# Substitutions in an antibody Fv against a Chloroflexota cyclase

The target is a cyclase from Chloroflexota: MATLFVHHKVKDYAAWRKVFDDLTSMRTGYGCTGHKVFQSPNDPNEITIFTEWKNVDQAKAYATSSDLAEGMKNAGVMSQPDVAFLVEA

The starting Fv, numbered sequentially along each chain: VH: QVQLVQSGAEVKKPGSSVKVSCKASGYTFNTAAIHWVRQAPGQGLEWIGYITPAQGKAEYNQKFKDKATITADESTNTAYMELSSLRSEDTAVYYCARFRLTFDYWGQGTLVTVSS VL: DIQMTQSPSTLSASVGDRVTITCSASSSVSLLHWYQQKPGKAPKLLIYTASKLQSGVPARFSGSGSGTEFTLTISSLQPDDFATYYCHQNRNGRSTFGQGTKVEVK

Every structure and binding effect described here is computed rather than measured.

## 1. Light S30E

Light Ser30, in CDR-L1, rests against target Lys18 and Val19 and has a backbone hydrogen bond with Asp22. Is predicted binding increased, decreased or unchanged by S30E?

Result: Greatly decreased. The mutant cannot be placed reliably on the target. Glutamate probably brings too much bulk and a negative charge beside target Asp22.

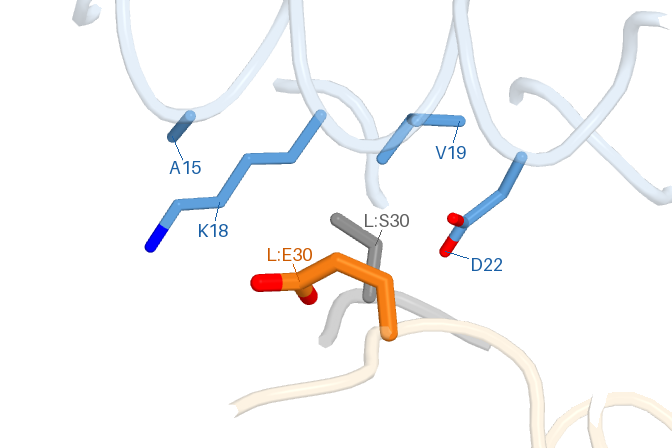
Light S30E, with the old side chain gray, the new one orange, and target Ala15, Lys18, Val19 and Asp22 blue. Throughout, dashed lines are the polar contacts of just the one model drawn; the text counts only contacts that most of the models share.

## 2. Heavy A33Q

Heavy Ala33, in CDR-H1, only grazes target Ser25 and Gly29. Is A33Q predicted to bind better than, worse than or the same as the starting design?

Result: Better, and it is carried forward. Gln33 lies against target Ser25 and hydrogen-bonds to it and Thr28. The longer side chain apparently reaches hydroxyls that alanine cannot engage.

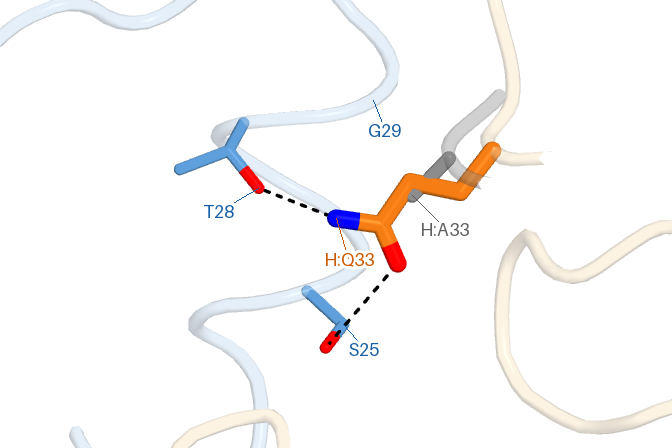
Heavy A33Q with target Ser25, Thr28 and Gly29.

## 3. Heavy R100N

Heavy Arg100, in CDR-H3, touches target Tyr30 and forms a salt bridge with Asp67. Claim: R100N is predicted to bind better than the best design so far. Agree or disagree?

Result: Disagree; predicted binding is far worse, and no dependable bound structure emerges. Short, neutral asparagine presumably cannot replace the salt bridge.

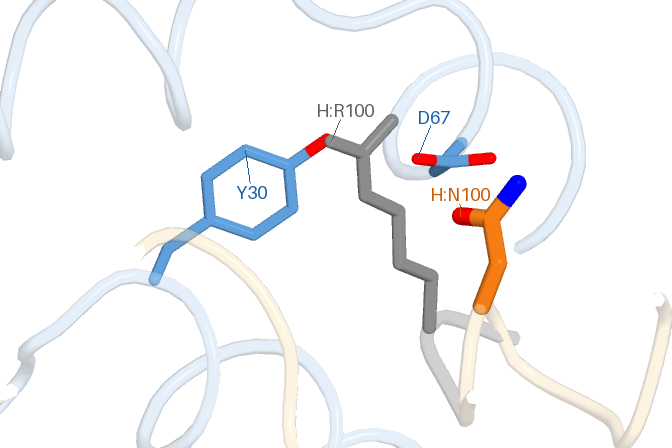
Heavy R100N, overlaid on the earlier design's pose, with target Tyr30 and Asp67.

## 4. Heavy Q33D

Heavy Gln33 hydrogen-bonds to target Ser25 and Thr28. What is the expected effect of Q33D?

Result: It is expected to diminish binding greatly, and the mutant's placement is uncertain. Aspartate may fall short of the hydroxyls while burying a charge, a cost alanine does not pay.

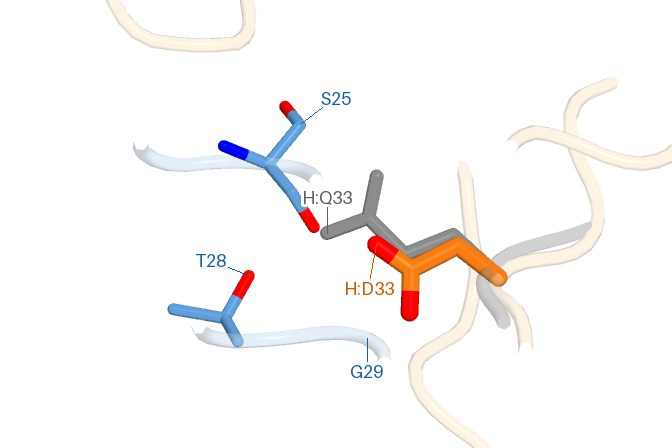
Heavy Q33D, overlaid on the earlier design's pose, with target Ser25, Thr28 and Gly29.

## 5. Heavy A32L

Heavy Ala32, in CDR-H1, shares a backbone-to-backbone hydrogen bond with target Gly29. Does A32L make the modelled antibody less sticky toward the target?

Result: Yes, it is predicted to be far less sticky, with no convincing complex. Leucine may be too bulky to let the backbones meet.

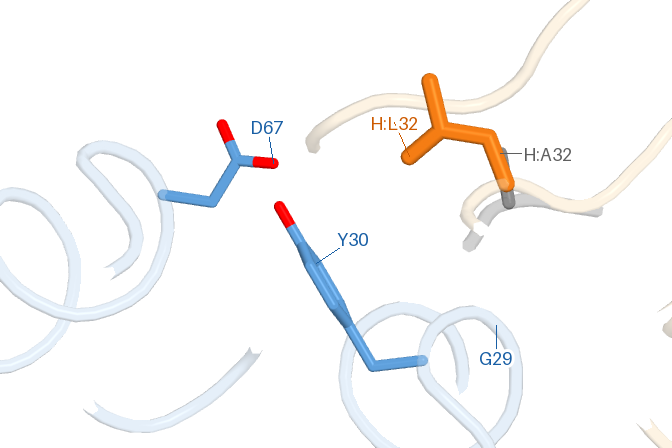
Heavy A32L with target Gly29, Tyr30 and Asp67.

## 6. Heavy R100I and light R91K

Heavy Arg100 pairs with target Asp67 and touches Tyr30. Light Arg91, in CDR-L3, contacts target Lys18 and forms a salt bridge with Asp22. Is predicted binding increased, decreased or unchanged by R100I with R91K?

Result: Greatly decreased, leaving no trustworthy structure. Isoleucine removes a charge while lysine keeps one, which makes R100I the likelier cause, though neither substitution is tested alone.

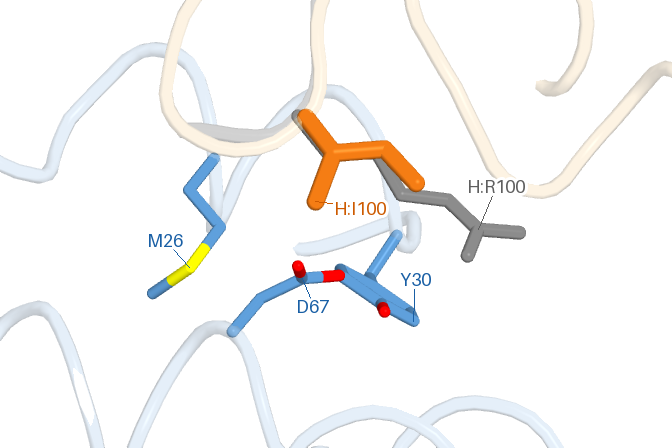
Heavy R100I, overlaid on the earlier design's pose, with target Met26, Tyr30 and Asp67.

## 7. Light T49E

Light Thr49, in CDR-L2, hydrogen-bonds to target Glu70 and Lys73. Compared with the best design so far, is predicted binding with T49E better, worse or the same?

Result: Far worse. Glu49 hydrogen-bonds to target Asn74 but sits near Glu70, and heavy Leu101 loses contact with target Glu70 and Gly71. Repulsion between the glutamates likely unsettles this patch.

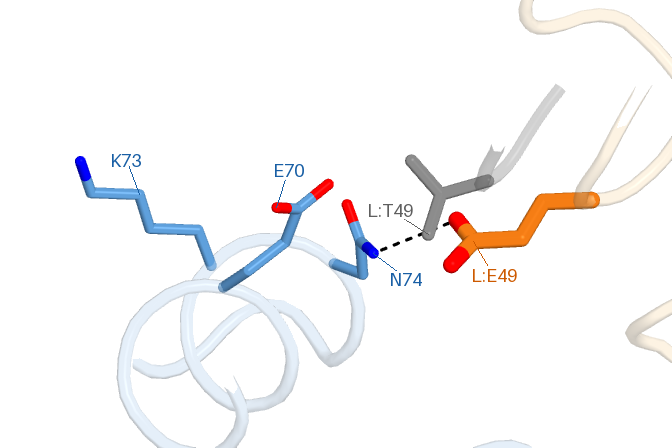
Light T49E with target Glu70, Lys73 and Asn74.

## 8. Heavy R100G

R100G removes the heavy-chain arginine side chain that meets target Tyr30 and Asp67. Claim: this mutant is a better predicted binder than the best design so far. Agree or disagree?

Result: Disagree; it is predicted to bind worse. Gly100 merely brushes target Met26. Heavy Leu101 now touches target Asp67, but that seemingly cannot make up for the lost salt bridge.

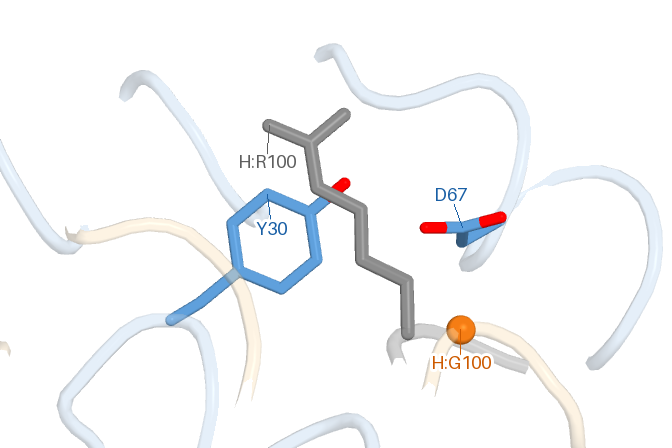
Heavy R100G with target Tyr30 and Asp67.

## 9. Heavy T31D

Heavy Thr31, in CDR-H1, leans on target Tyr30. What should T31D do to binding?

Result: It is expected to diminish binding greatly. Asp31 hardly reaches target Gly29 and Tyr30. A carboxylate is probably a poorer partner for the aromatic ring than threonine, with its methyl group.

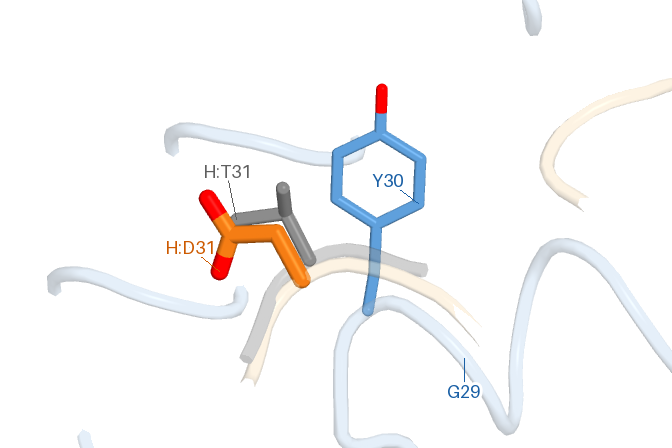
Heavy T31D with target Gly29 and Tyr30.

## 10. Light R91S

Light Arg91 lies against target Lys18 and forms a salt bridge with Asp22. Does R91S make the modelled antibody less sticky?

Result: No, it is predicted to be stickier, and R91S is kept. Ser91 only skims target Asp22, but light Ser28 gains a backbone hydrogen bond to target Lys18, and heavy Leu101 meets target Met26. These gains, and removing a positive charge near Lys18, may outweigh the salt bridge.

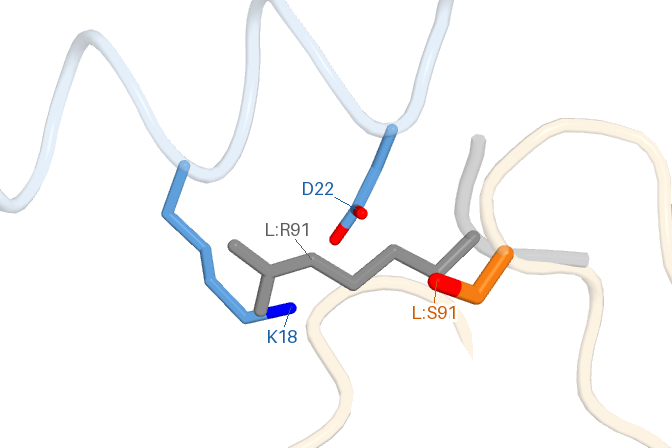
Light R91S with target Lys18 and Asp22.

## 11. Heavy A32L

With light Ser91 in place, heavy Ala32 still hydrogen-bonds to the backbone of target Gly29. Is predicted binding increased, decreased or unchanged by A32L in this setting?

Result: Greatly decreased, again without a reliable placement. The light-chain change apparently does nothing to relieve the suspected crowding.

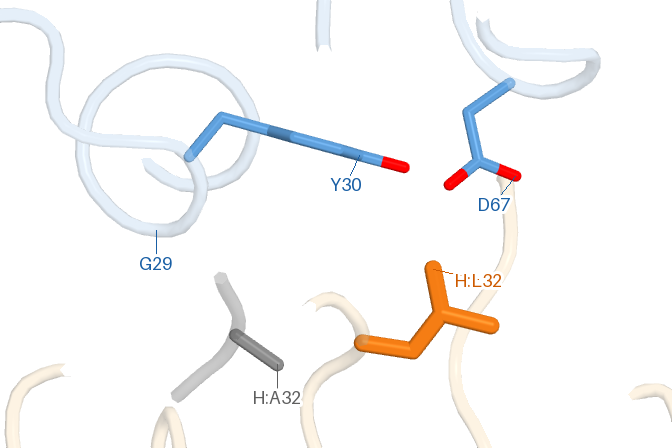
Heavy A32L beside target Gly29, Tyr30 and Asp67.

## 12. Light S28G

Light Ser28, in CDR-L1, has a backbone hydrogen bond to target Lys18. Against the best design so far, is predicted binding with S28G better, worse or the same?

Result: About the same, so serine stays. Gly28 preserves the bond, suggesting that the side chain contributes little.

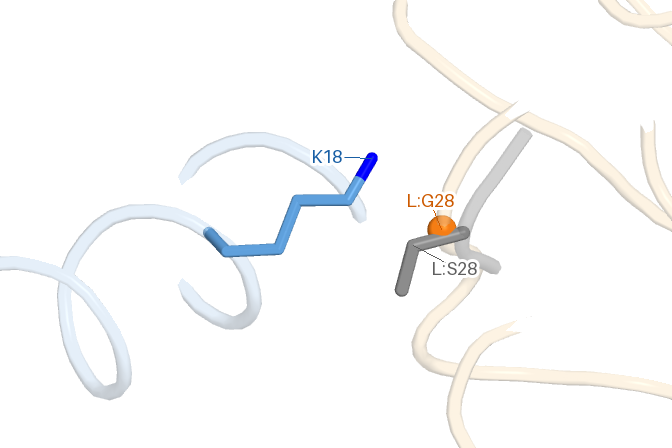
Light S28G with target Lys18.

## 13. Heavy F99L and light N90H

Heavy Phe99, in CDR-H3, rests on target Ser25, while light Asn90, in CDR-L3, has only marginal contact with target Asp22 and Ser25. Claim: F99L with N90H improves on the best design so far. Agree or disagree?

Result: Agree; it is predicted to bind better, and both substitutions are carried forward. Leu99 keeps the Ser25 contact, His90 presses against and hydrogen-bonds to that serine, and heavy Arg100 gains a hydrogen bond to target Tyr30. A closer fit around Ser25 may be the reason, but the credit cannot be divided.

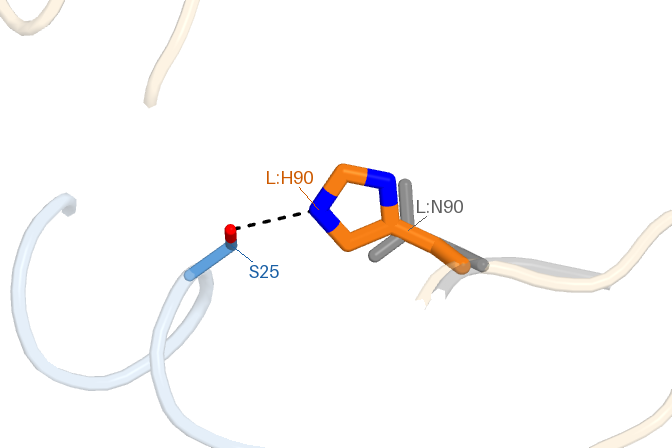
Light N90H with target Ser25.

## 14. Light S30G

Light Ser30 touches target Lys18 and Val19 and hydrogen-bonds to Asp22. Briefly, what is the expected effect of S30G?

Result: It is expected to have essentially no effect, and is not adopted. Light Gly30 and Leu31 both make backbone hydrogen bonds to target Asp22, which may compensate for the missing side chain.

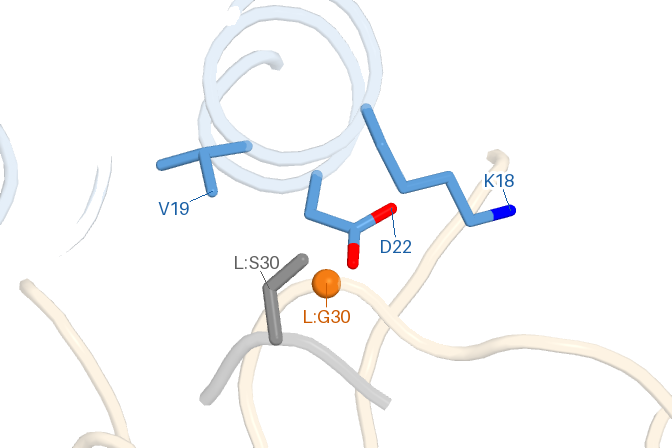
Light S30G with target Lys18, Val19 and Asp22.

## 15. Heavy A32S

Heavy Ala32 meets target Gly29 backbone to backbone. Does A32S make the modelled antibody less sticky?

Result: No, it is predicted to be about equally sticky, and alanine stays. Ser32 retains the hydrogen bond, consistent with a site that admits small residues but not leucine.

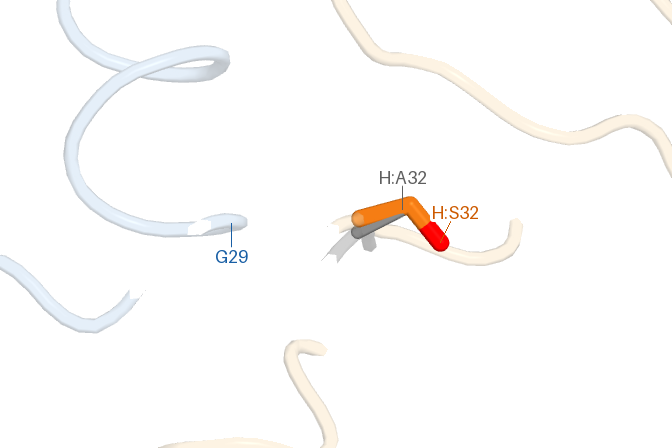
Heavy A32S with target Gly29.

## 16. Heavy T52S and light S30W

Heavy Thr52, in CDR-H2, grazes target Thr28 and Gly29. Light Ser30 contacts target Lys18, Val19 and Asp22. Is predicted binding increased, decreased or unchanged by T52S with S30W?

Result: Greatly decreased. Ser52 keeps the same faint contacts. Trp30 lies against target Val19, Asp22 and Gly71 without the hydrogen bond, and light Leu31 loses target Leu23. Tryptophan's bulk plausibly shifts the interface, though T52S may contribute.

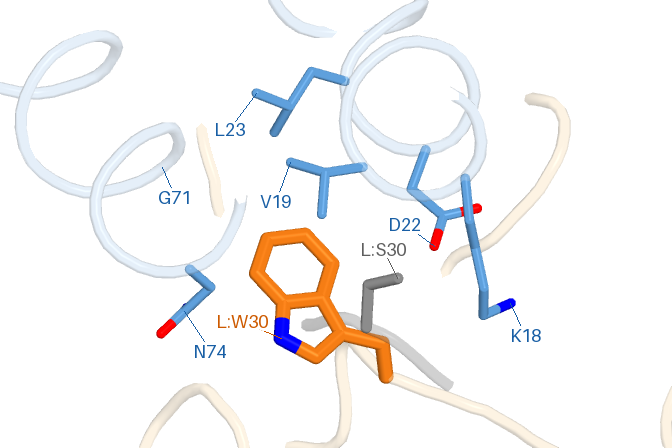
Light S30W with target Lys18, Val19, Asp22, Gly71 and Asn74.

## 17. Heavy L101Q

Heavy Leu101, in CDR-H3, sits among target Met26, Asp67 and Glu70. Relative to the best design so far, is predicted binding with L101Q better, worse or the same?

Result: Worse. Gln101 touches target Leu23 instead, and heavy Leu99 loses target Ser25. A polar amide probably suits the surface around Met26 less well than leucine does.

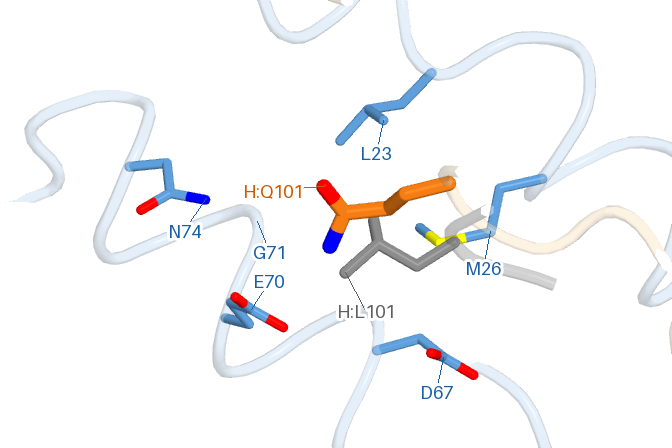
Heavy L101Q with target Leu23, Met26, Asp67, Glu70, Gly71 and Asn74.

## 18. Heavy L99M and light G93L

Heavy Leu99 rests on target Ser25, which light Gly93, in CDR-L3, scarcely reaches. Claim: L99M with G93L improves on the best design so far. Agree or disagree?

Result: Disagree; it is predicted to bind worse. Leu93 meets target Thr24, but Met99 only brushes Ser25, and light His90 no longer packs against it. Loosening around that serine may be the cause, through either substitution or both.

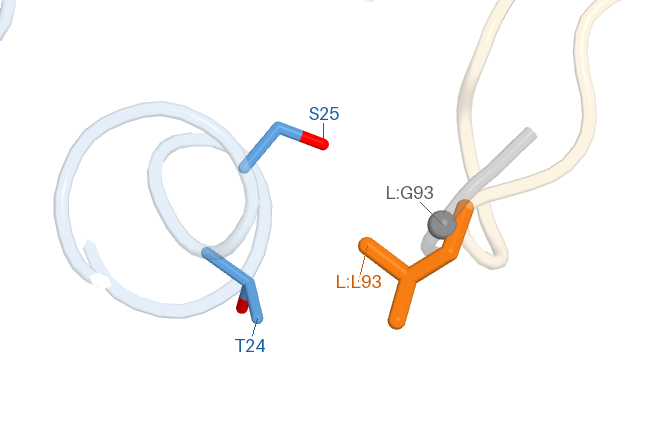
Light G93L with target Thr24 and Ser25.

## What does this target want from a binder?

The best design combines heavy A33Q and F99L with light N90H and R91S. It is predicted to bind far better than the start, with a confidently modelled interface.

Its sequence: VH: QVQLVQSGAEVKKPGSSVKVSCKASGYTFNTAQIHWVRQAPGQGLEWIGYITPAQGKAEYNQKFKDKATITADESTNTAYMELSSLRSEDTAVYYCARLRLTFDYWGQGTLVTVSS VL: DIQMTQSPSTLSASVGDRVTITCSASSSVSLLHWYQQKPGKAPKLLIYTASKLQSGVPARFSGSGSGTEFTLTISSLQPDDFATYYCHQHSNGRSTFGQGTKVEVK

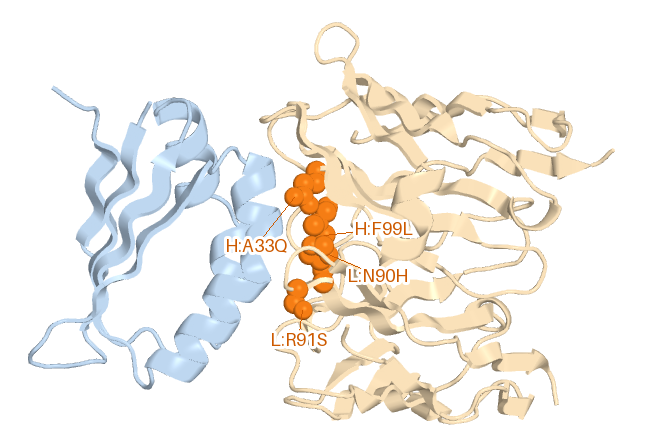
The final complex, target pale blue and antibody pale orange, with side chains that differ from the start as orange spheres.

The predictions favor neutral hydrogen-bonding side chains that reach the target helix bearing Ser25 and Thr28: glutamine at heavy 33, and histidine at light 90 paired with leucine at heavy 99. They also favor arginine at heavy 100 for target Asp67 and Tyr30, threonine at heavy 31 against that tyrosine, and hydrophobic leucine at heavy 101 beside target Met26.

Small residues fare best at heavy 32 and light 30, and serine is preferred to arginine at light 91, near target Lys18. The predictions argue against bulk at heavy 32 and probably light 30, against replacing heavy Arg100, and against acidic residues at heavy 31 and 33 or at light 30 and 49, the last two facing target Asp22 and Glu70.